# Substitutions in a nanobody against Lacticaseibacillus acetyl-CoA carboxylase

Target, acetyl-CoA carboxylase from Lacticaseibacillus (possibly a single domain): MDKIELSKYSQVIYARAQELFTKHRNTRYWLTVVNERYDQQFNFFFNIVPRGQRHKSIPLHTLERYSLPLLERTVAELRSVLPVTYEFVGFTGMTWPESGRVIQYRREFDE

Starting nanobody, numbered sequentially along its chain: QVQLVESGGGLVQPGRSLRLSCAASGYSISFLGVAWYRQAPGKQRELVASISSTGSTDYADSVKGRFTISRDNGKNTVYLQMNSLKPEDTAVYYCNVILSDYWGQGTQVTVSS

Predicted complex (target, then binder):
Amino acid sequence: MDKIELSKYSQVIYARAQELFTKHRNTRYWLTVVNERYDQQFNFFFNIVPRGQRHKSIPLHTLERYSLPLLERTVAELRSVLPVTYEFVGFTGMTWPESGRVIQYRREFDE
Amino acid sequence: QVQLVESGGGLVQPGRSLRLSCAASGYSISFLGVAWYRQAPGKQRELVASISSTGSTDYADSVKGRFTISRDNGKNTVYLQMNSLKPEDTAVYYCNVILSDYWGQGTQVTVSS
Repeated sequence: MDKIELSKYSQVIYARAQELFTKHRNTRYWLTVVNERYDQQFNFFFNIVPRGQRHKSIPLHTLERYSLPLLERTVAELRSVLPVTYEFVGFTGMTWPESGRVIQYRREFDE
Repeated sequence: QVQLVESGGGLVQPGRSLRLSCAASGYSISFLGVAWYRQAPGKQRELVASISSTGSTDYADSVKGRFTISRDNGKNTVYLQMNSLKPEDTAVYYCNVILSDYWGQGTQVTVSS
């Protein structure tokens, strides 16, 4: 009966990503989450590559509450409305606390 | 993924109106952008109208002044009011959360004398 609703963090991230959506065909989109260990925050970037144009990486939001469980819940919510590829940079050797799964990242872009 | 269901299509005469509905269950669309697309046989799917997460609307030139997209958060539904329908509007109409790749079965609109 009760409807699922995005948390406030996910709403901001989705809204900013949605505003960057171009109506051009042949555009690749993906999202990068960076673990900023020194600043103790998680940064969300939206990546845009229109066909024949250079890659743009646009900051969406900083999650200043440095909590891996919070990040896991935020990402899970976002996947339901942003079904793009997600990259996780700076999470080498870490696992998601609730699911227990290894946090995937792209090796060639790690650190 | 958020799944949306289209309804409200039908067979109507030119010049008449239809209102299409785009509803979600189990997930609130209050803070989501939603768009209507249409696809005629043998043609590519084209954007018809959109309503952003903040309420901004946009329309294809071919439907401006005739179609209106709106949101009713209390019913968790986005509508497409289609006035002054023309045979060229004949298509299957789909709604979709903006940036999502989920596509339902759509609802058929046929405008014919």

All structures and binding effects here are computed predictions, not experimental measurements.

1. Q: Which direction does predicted binding move with Thr54Ser+Leu99Phe? A: Sharply upward. In CDR3, Leu99 sits against target Ala17, Phe21, Phe46 and Leu82. Phe99 keeps these and also reaches Gln18, Tyr29 and Val84, suggesting that its ring fills this largely hydrophobic pocket better. In CDR2, Ser54 hydrogen-bonds to target Glu19, where threonine had no steady contact. Either substitution could contribute, and both enter the parent sequence.

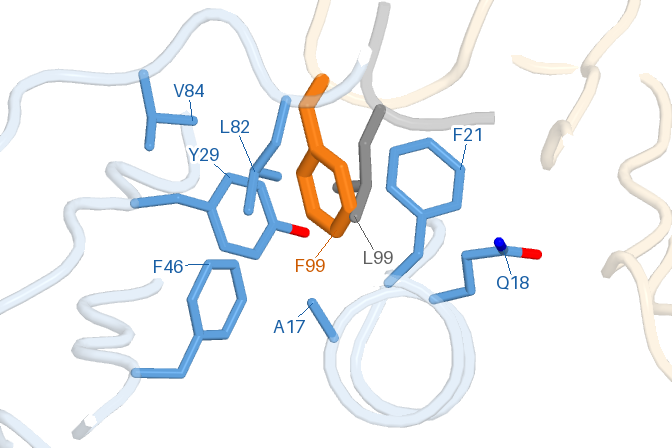
Leu99Phe among target Ala17, Phe21, Tyr29, Phe46 and Leu82, with the old side chain gray, the new one orange and target residues blue. Each close-up shows one of several predicted models, with close polar atoms joined by dashes; a bond that most other predictions lack is treated as absent in the text.

2. Q: How does Leu32Val fare against the parent sequence? A: About equally, in the prediction. This CDR1 position still touches target Val81 and adds Tyr14, while binder Phe31 loses its contacts with Gln11 and Gln18. The gains and losses may cancel, and Leu32 stays.

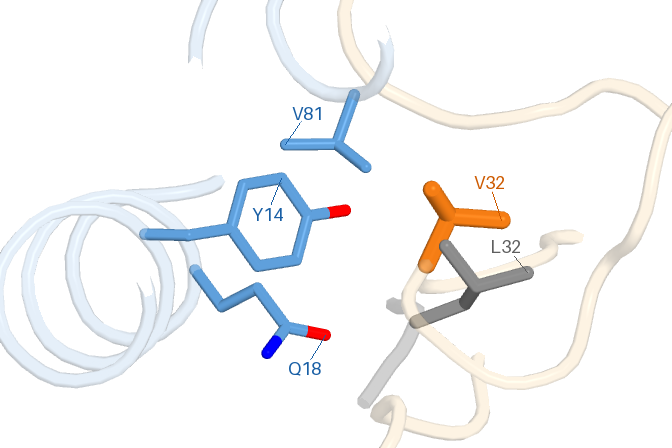
Leu32Val beside target Tyr14, Gln18 and Val81.

3. Q: Does Ile98Asp help or hurt? A: It is predicted to hurt badly. Ile98, in CDR3, rests on target Gln18 and Phe21. Aspartate keeps Phe21 and forms a salt bridge with Lys23, but the nanobody adopts a different pose. The charge pair apparently cannot replace isoleucine's nonpolar fit.

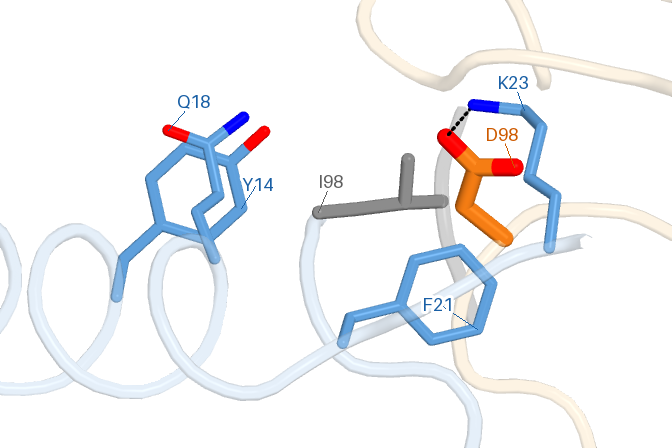
Ile98Asp with target Tyr14, Gln18, Phe21 and Lys23.

4. Q: How would Phe31Asn+Leu32Val+Phe99Met change engagement with the target? A: Modelled engagement weakens greatly, and no reliable pose emerges. The variant removes aromatic rings from both the pocket and CDR1, where Phe31 lay against target Glu5 and Gln11. Leu32Val was tolerated alone, so the lost rings are the likelier causes.

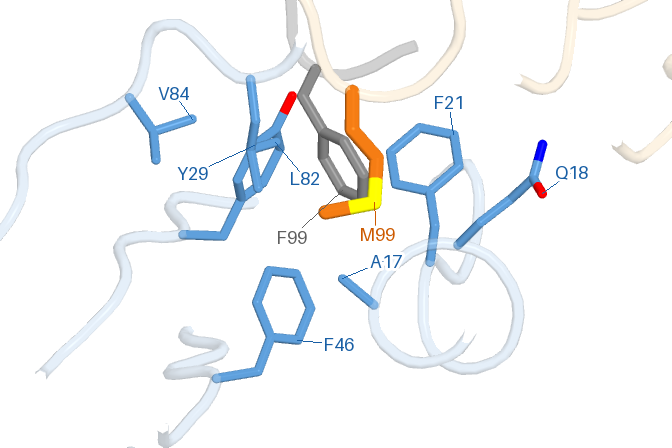
Phe99Met among target Ala17, Phe21, Tyr29, Phe46 and Leu82.

5. Q: After Leu32Trp+Phe99Trp, does the nanobody bind more or less avidly? A: Far less avidly, the prediction suggests. The model cannot place it with confidence. Tryptophan may be too bulky beside target Val81, inside the pocket around Phe21 and Phe46, or in both places.

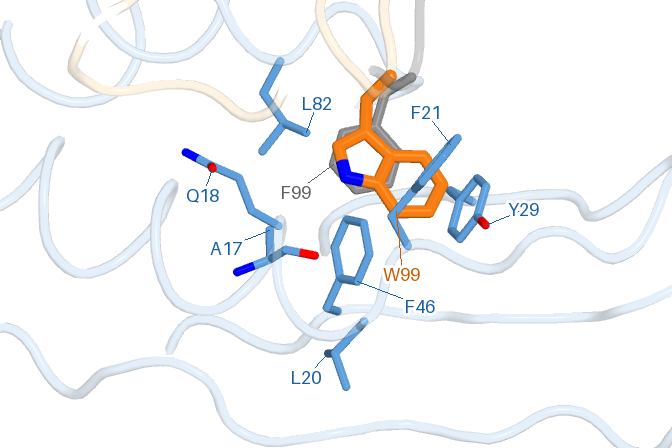
Phe99Trp, laid onto the parent's pose, near target Phe21, Tyr29, Phe46 and Leu82.

6. Q: Is predicted binding preserved, improved or reduced following Ile98Leu? A: Reduced. Leucine still meets target Phe21 but lets go of Gln18, and binder Ser52 and Ser54 lose their hydrogen bonds to Glu19. The two side chains are isomers, so isoleucine's branching close to the backbone probably matters here.

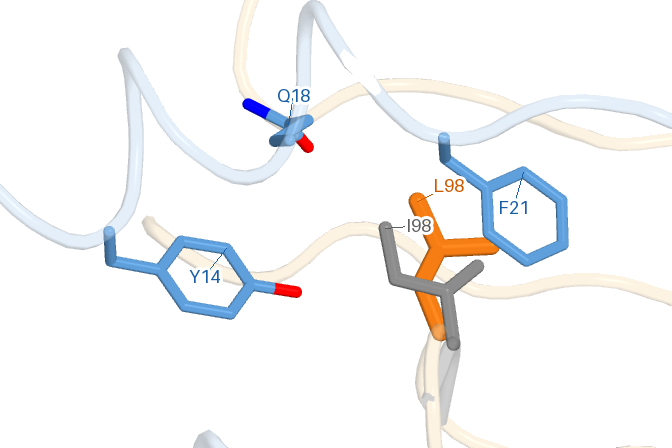
Ile98Leu beside target Tyr14, Gln18 and Phe21.

7. Q: Which way does computed binding go with Ser56His+Val97Glu? A: Downward. In CDR2, Ser56 grazed target Glu19, whereas histidine finds no steady partner. In CDR3, Val97 only brushed target Tyr14 and Val81, and glutamate now lies against Tyr14 and hydrogen-bonds to it. That gain may be outweighed by losses elsewhere, including binder Leu47's contact with target Phe21 and Ser52's bond to Glu19.

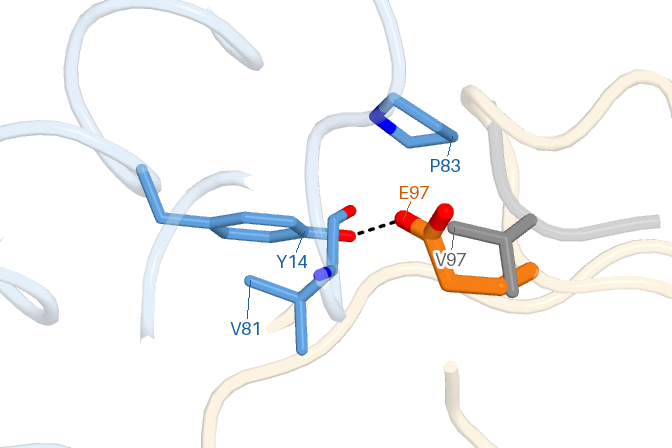
Val97Glu with target Tyr14, Val81 and Pro83.

8. Q: How does Phe31Tyr+Gly33Thr+Asp58Leu compare with the parent sequence? A: It is predicted to fare worse. In CDR1, Tyr31 adds a hydrogen bond to target Glu5 and contact with Leu6, while Thr33 bonds to Gln18 through its side chain. The backbone bonds from both positions to Gln18 disappear. In CDR2, Leu58 leans on target Lys23, which aspartate hardly reached. Binder Ser52 and Ser54 also release Glu19, so the new contacts may cost more than they bring.

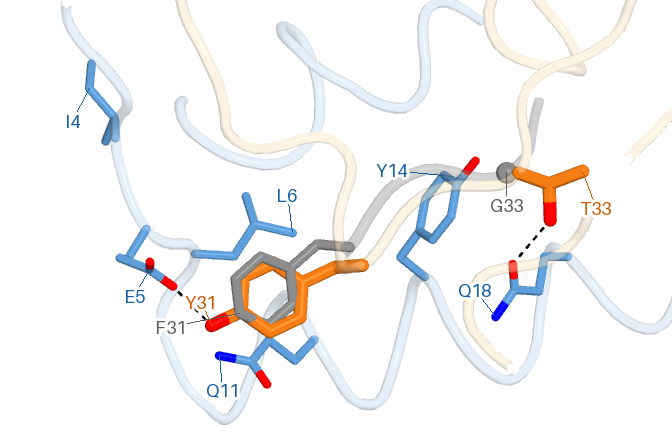
Phe31Tyr+Gly33Thr near target Glu5, Leu6, Gln11, Tyr14 and Gln18.

9. Q: Does Ser28Thr+Ser54Thr+Phe99Leu help or hurt? A: It hurts considerably in the model. Thr28, in CDR1, makes a backbone hydrogen bond with target Ile4, which serine barely met. But Thr54 loses the bond to target Glu19, and Leu99 falls short of Tyr29 and Val84. These two reversions undo the first variant, supporting the pair's value without separating their effects.

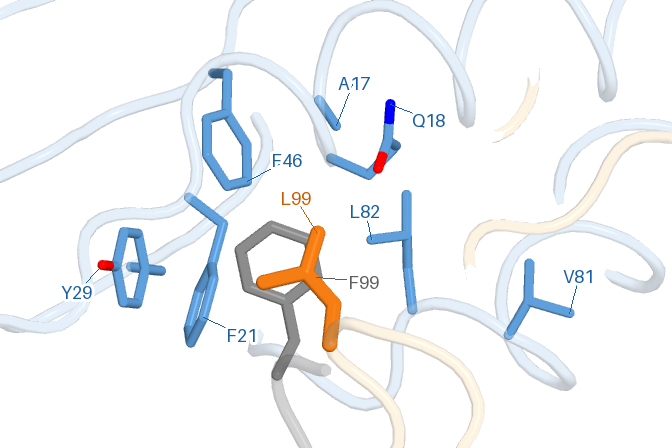
Phe99Leu among target Ala17, Phe21, Tyr29, Phe46 and Leu82.

10. Q: What would Tyr27Val+Phe31Lys+Phe99Arg do to engagement? A: It would weaken predicted engagement severely, leaving no trustworthy pose. Gone are CDR1's Tyr27 ring on target Ile4, the Phe31 ring on Glu5 and Gln11, and the Phe99 ring in the pocket. Burying arginine among hydrophobic residues is plausibly costly, though the other substitutions may share the blame.

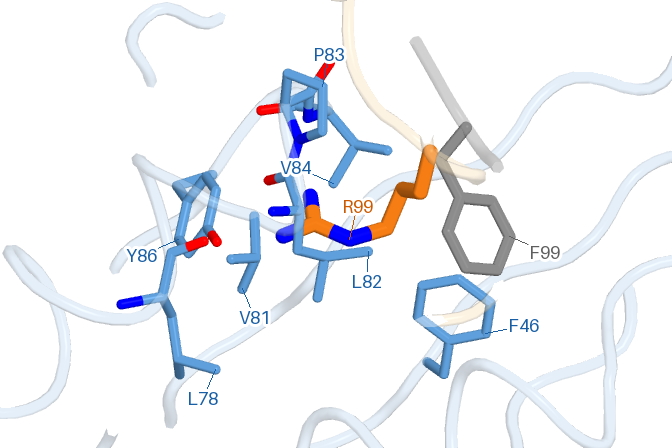
Phe99Arg, laid onto the parent's pose, near target Phe46, Leu82, Val84 and Tyr86.

11. Q: With Phe31Ser, is binding more or less avid? A: Less avid, according to the prediction. Serine gives up the packing on target Glu5 and Gln11 and the backbone bond to Gln18, and only skims Tyr14 and Gln18. Binder Ser52 and Ser54 lose Glu19 too. A small polar side chain probably covers too little of this surface.

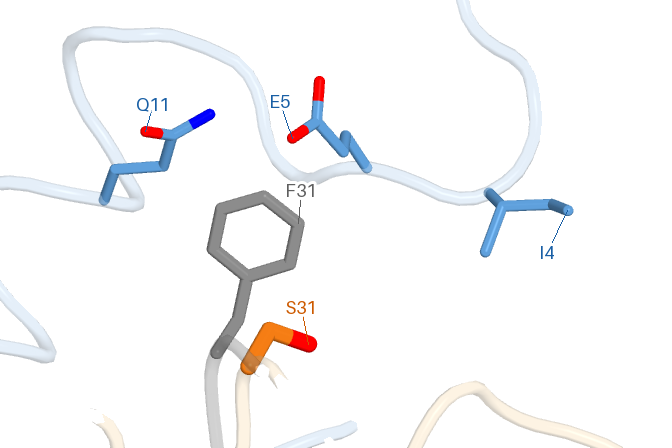
Phe31Ser with target Ile4, Glu5 and Gln11.

12. Q: Does Ser52Arg preserve, improve or reduce predicted binding? A: It improves it. Ser52, in CDR2, hydrogen-bonded to target Glu19. Arginine instead lies along Gln18 and Glu19 and bonds to the backbone of Gln18 and Phe21. Its length and hydrogen-bond donors seem well suited to the carbonyls where this target helix ends. Binder Tyr102 also gains a bond to the target's Ser80 backbone. Arg52 joins the parent sequence.

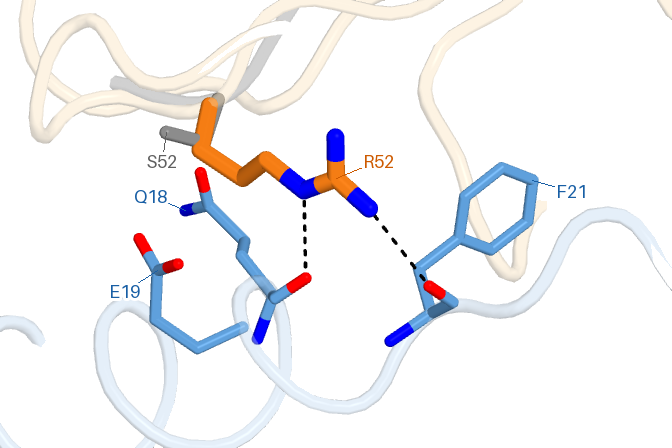
Ser52Arg against target Gln18, Glu19 and Phe21.

13. Q: Where does predicted binding head with Phe31Ile+Leu32Tyr? A: Steeply downward, and the pose shifts. Position 31 leaves target Glu5, Leu6, Gln11 and Gln18 for Ile4, Tyr14 and Val81. Tyr32 leaves Tyr14, lies on Ser80, Val81 and Pro83, and bonds to the Ser80 backbone. It may be displacing binder Tyr27, which loses its hold on Ile4, Ser80 and Val81.

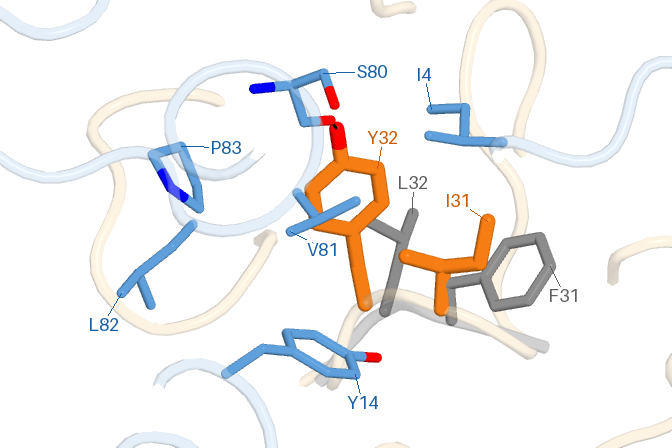
Phe31Ile+Leu32Tyr, with the parent laid onto the new pose, near target Ile4, Tyr14, Ser80, Val81 and Pro83.

14. Q: How does Leu32Tyr+Ser56Arg fare against the parent sequence? A: Worse, as modelled. Arg56 replaces serine's hydrogen bond to target Glu19 with a salt bridge and a bond to that residue's backbone. Tyr32 touches target Tyr14 and Val81 just as leucine did, but binder Tyr27 loses Ser80 and Val81, and Gly26 loses its backbone bond with Ile4. The larger ring may be crowding CDR1.

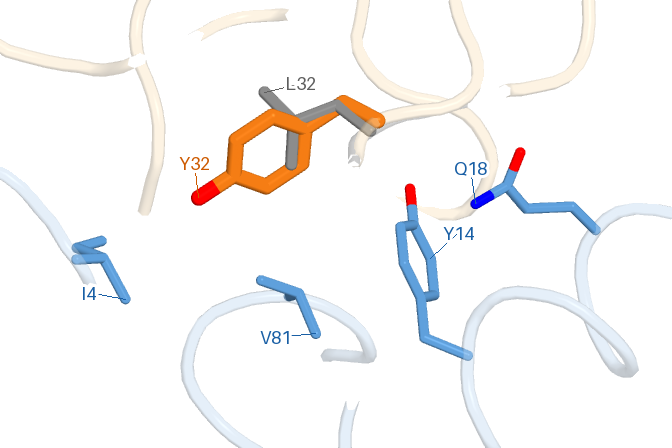
Leu32Tyr among target Ile4, Tyr14, Gln18 and Val81.

15. Q: Does Ser28Ala+Leu32Tyr help or hurt? A: The prediction is that it hurts a great deal. Ala28 drops serine's contact with target Lys3, while Tyr32 keeps Tyr14 and Val81. Binder Gly26 and Tyr27 suffer the same losses as in the previous variant, which points toward the shared tyrosine, though alanine may add to the damage.

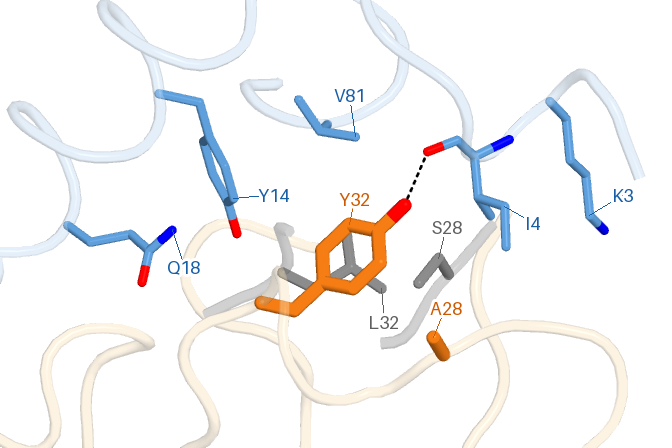
Ser28Ala+Leu32Tyr near target Lys3, Ile4, Tyr14 and Val81.

16. Q: How would Ser56Arg alone change engagement? A: Predicted engagement is essentially unchanged. Arginine again makes the salt bridge and backbone bond with target Glu19, but serine already bonded to that residue, and surface salt bridges often gain little over contact with water. The result further implicates Tyr32 in variant 14. The parent sequence keeps Ser56.

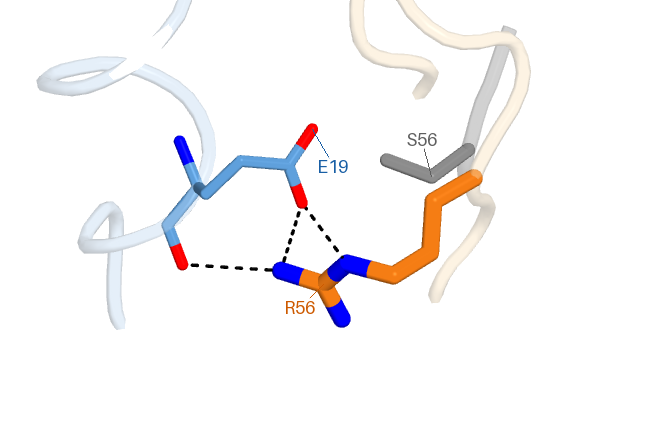
Ser56Arg beside target Glu19.

17. Q: After Phe31Ile+Ser56Arg, does the nanobody bind more or less avidly? A: Much less avidly in the model, which finds no dependable pose. Ser56Arg was neutral alone, so suspicion falls on exchanging the Phe31 ring, which covered target Glu5, Leu6 and Gln11, for isoleucine in this background.

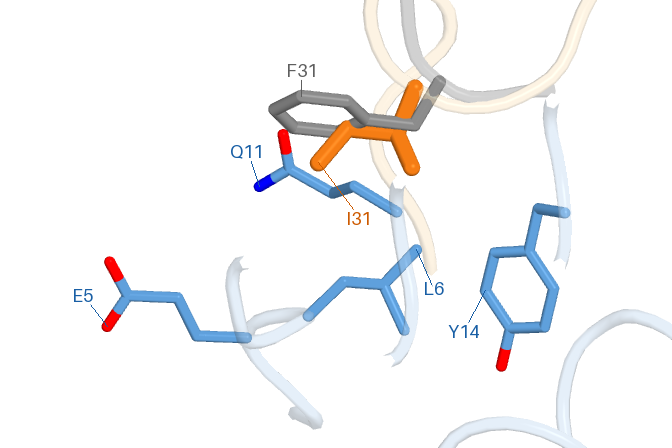
Phe31Ile near target Glu5, Leu6, Gln11 and Tyr14.

18. Q: Is predicted binding preserved, improved or reduced following Ser28Ala+Phe31Ile+Ser56Arg? A: Improved. Ile31 gives up target Glu5 and Gln11 but keeps Leu6 and the backbone bond to Gln18. Arg56 pairs with target Glu19, and binder Arg52 gains packing on Phe21. Only Ala28 separates this from the previous variant, yet it touches target Lys3 more lightly than serine did, so contacts do not explain the reversal. All three substitutions enter the parent sequence.

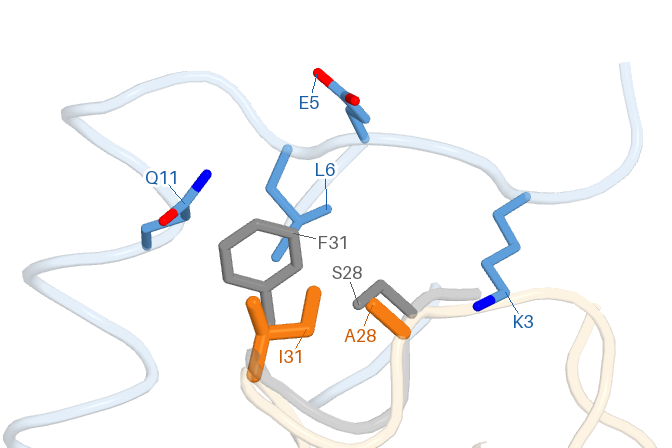
Ser28Ala+Phe31Ile with target Lys3, Glu5, Leu6 and Gln11.

19. Q: Which direction does computed binding move with Ile31Leu+Arg52Gln? A: Far downward. Leu31 only grazes target Ile4, Glu5, Leu6 and Tyr14, and loses the backbone bond to Gln18. The shorter Gln52 holds target Gln18 but no longer reaches Phe21. Binder Ser54 and Arg56 also lose hydrogen bonds to Glu19. Both loops appear to loosen, so neither substitution can be singled out.

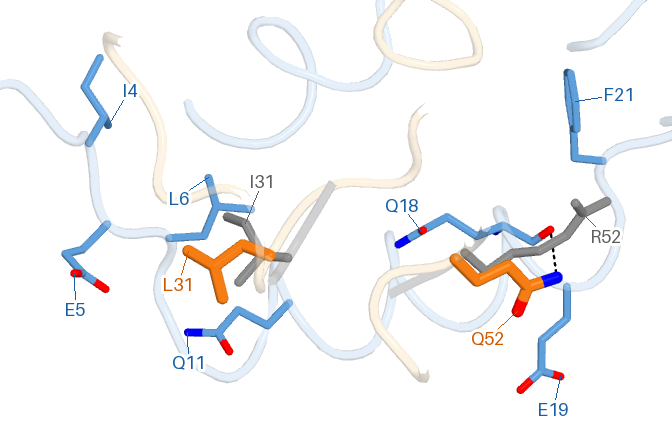
Ile31Leu+Arg52Gln near target Leu6, Gln11, Gln18, Glu19 and Phe21.

The best design overall is variant 18, carrying Ser28Ala+Phe31Ile+Ser52Arg+Thr54Ser+Ser56Arg+Leu99Phe. It has a confidently modelled interface and is predicted to bind far better than the starting nanobody.

Its sequence is: QVQLVESGGGLVQPGRSLRLSCAASGYAISILGVAWYRQAPGKQRELVASIRSSGRTDYADSVKGRFTISRDNGKNTVYLQMNSLKPEDTAVYYCNVIFSDYWGQGTQVTVSS

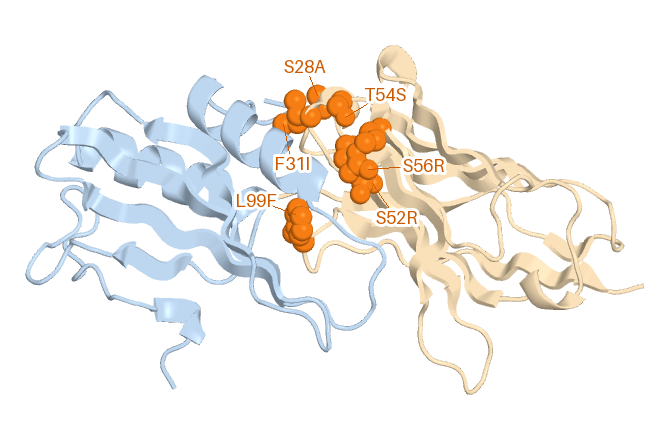
The final complex, with the target pale blue, the binder pale orange and side chains that differ from the start as orange spheres.

What does this target want from a binder? In CDR3, the predictions favor phenylalanine at position 99, filling the pocket of target Ala17, Phe21, Tyr29, Phe46 and Leu82. Variants carrying leucine, methionine, tryptophan or arginine there all fare much worse, though each includes other substitutions. Next door, position 98 prefers isoleucine to leucine and especially to aspartate.

In CDR2, the predictions favor hydrogen-bond donors facing target Gln18, Glu19 and Phe21. Arg52 has the clearest support, since it helps on its own. Ser54 bonds to Glu19, while Arg56 is neutral alone despite its salt bridge.

In CDR1, they favor keeping Gly26 and Tyr27 against target Ile4, with Tyr27 also on Ser80 and Val81, and the backbone of positions 31 and 33 bonded to Gln18. Position 32 suits leucine or valine, and large aromatics there are best avoided. Position 31 suits a sizeable hydrophobic side chain: phenylalanine, or isoleucine when accompanied by Ala28 and Arg56. Above all, the predictions discourage trading a good nonpolar fit or an existing backbone bond for a new polar contact.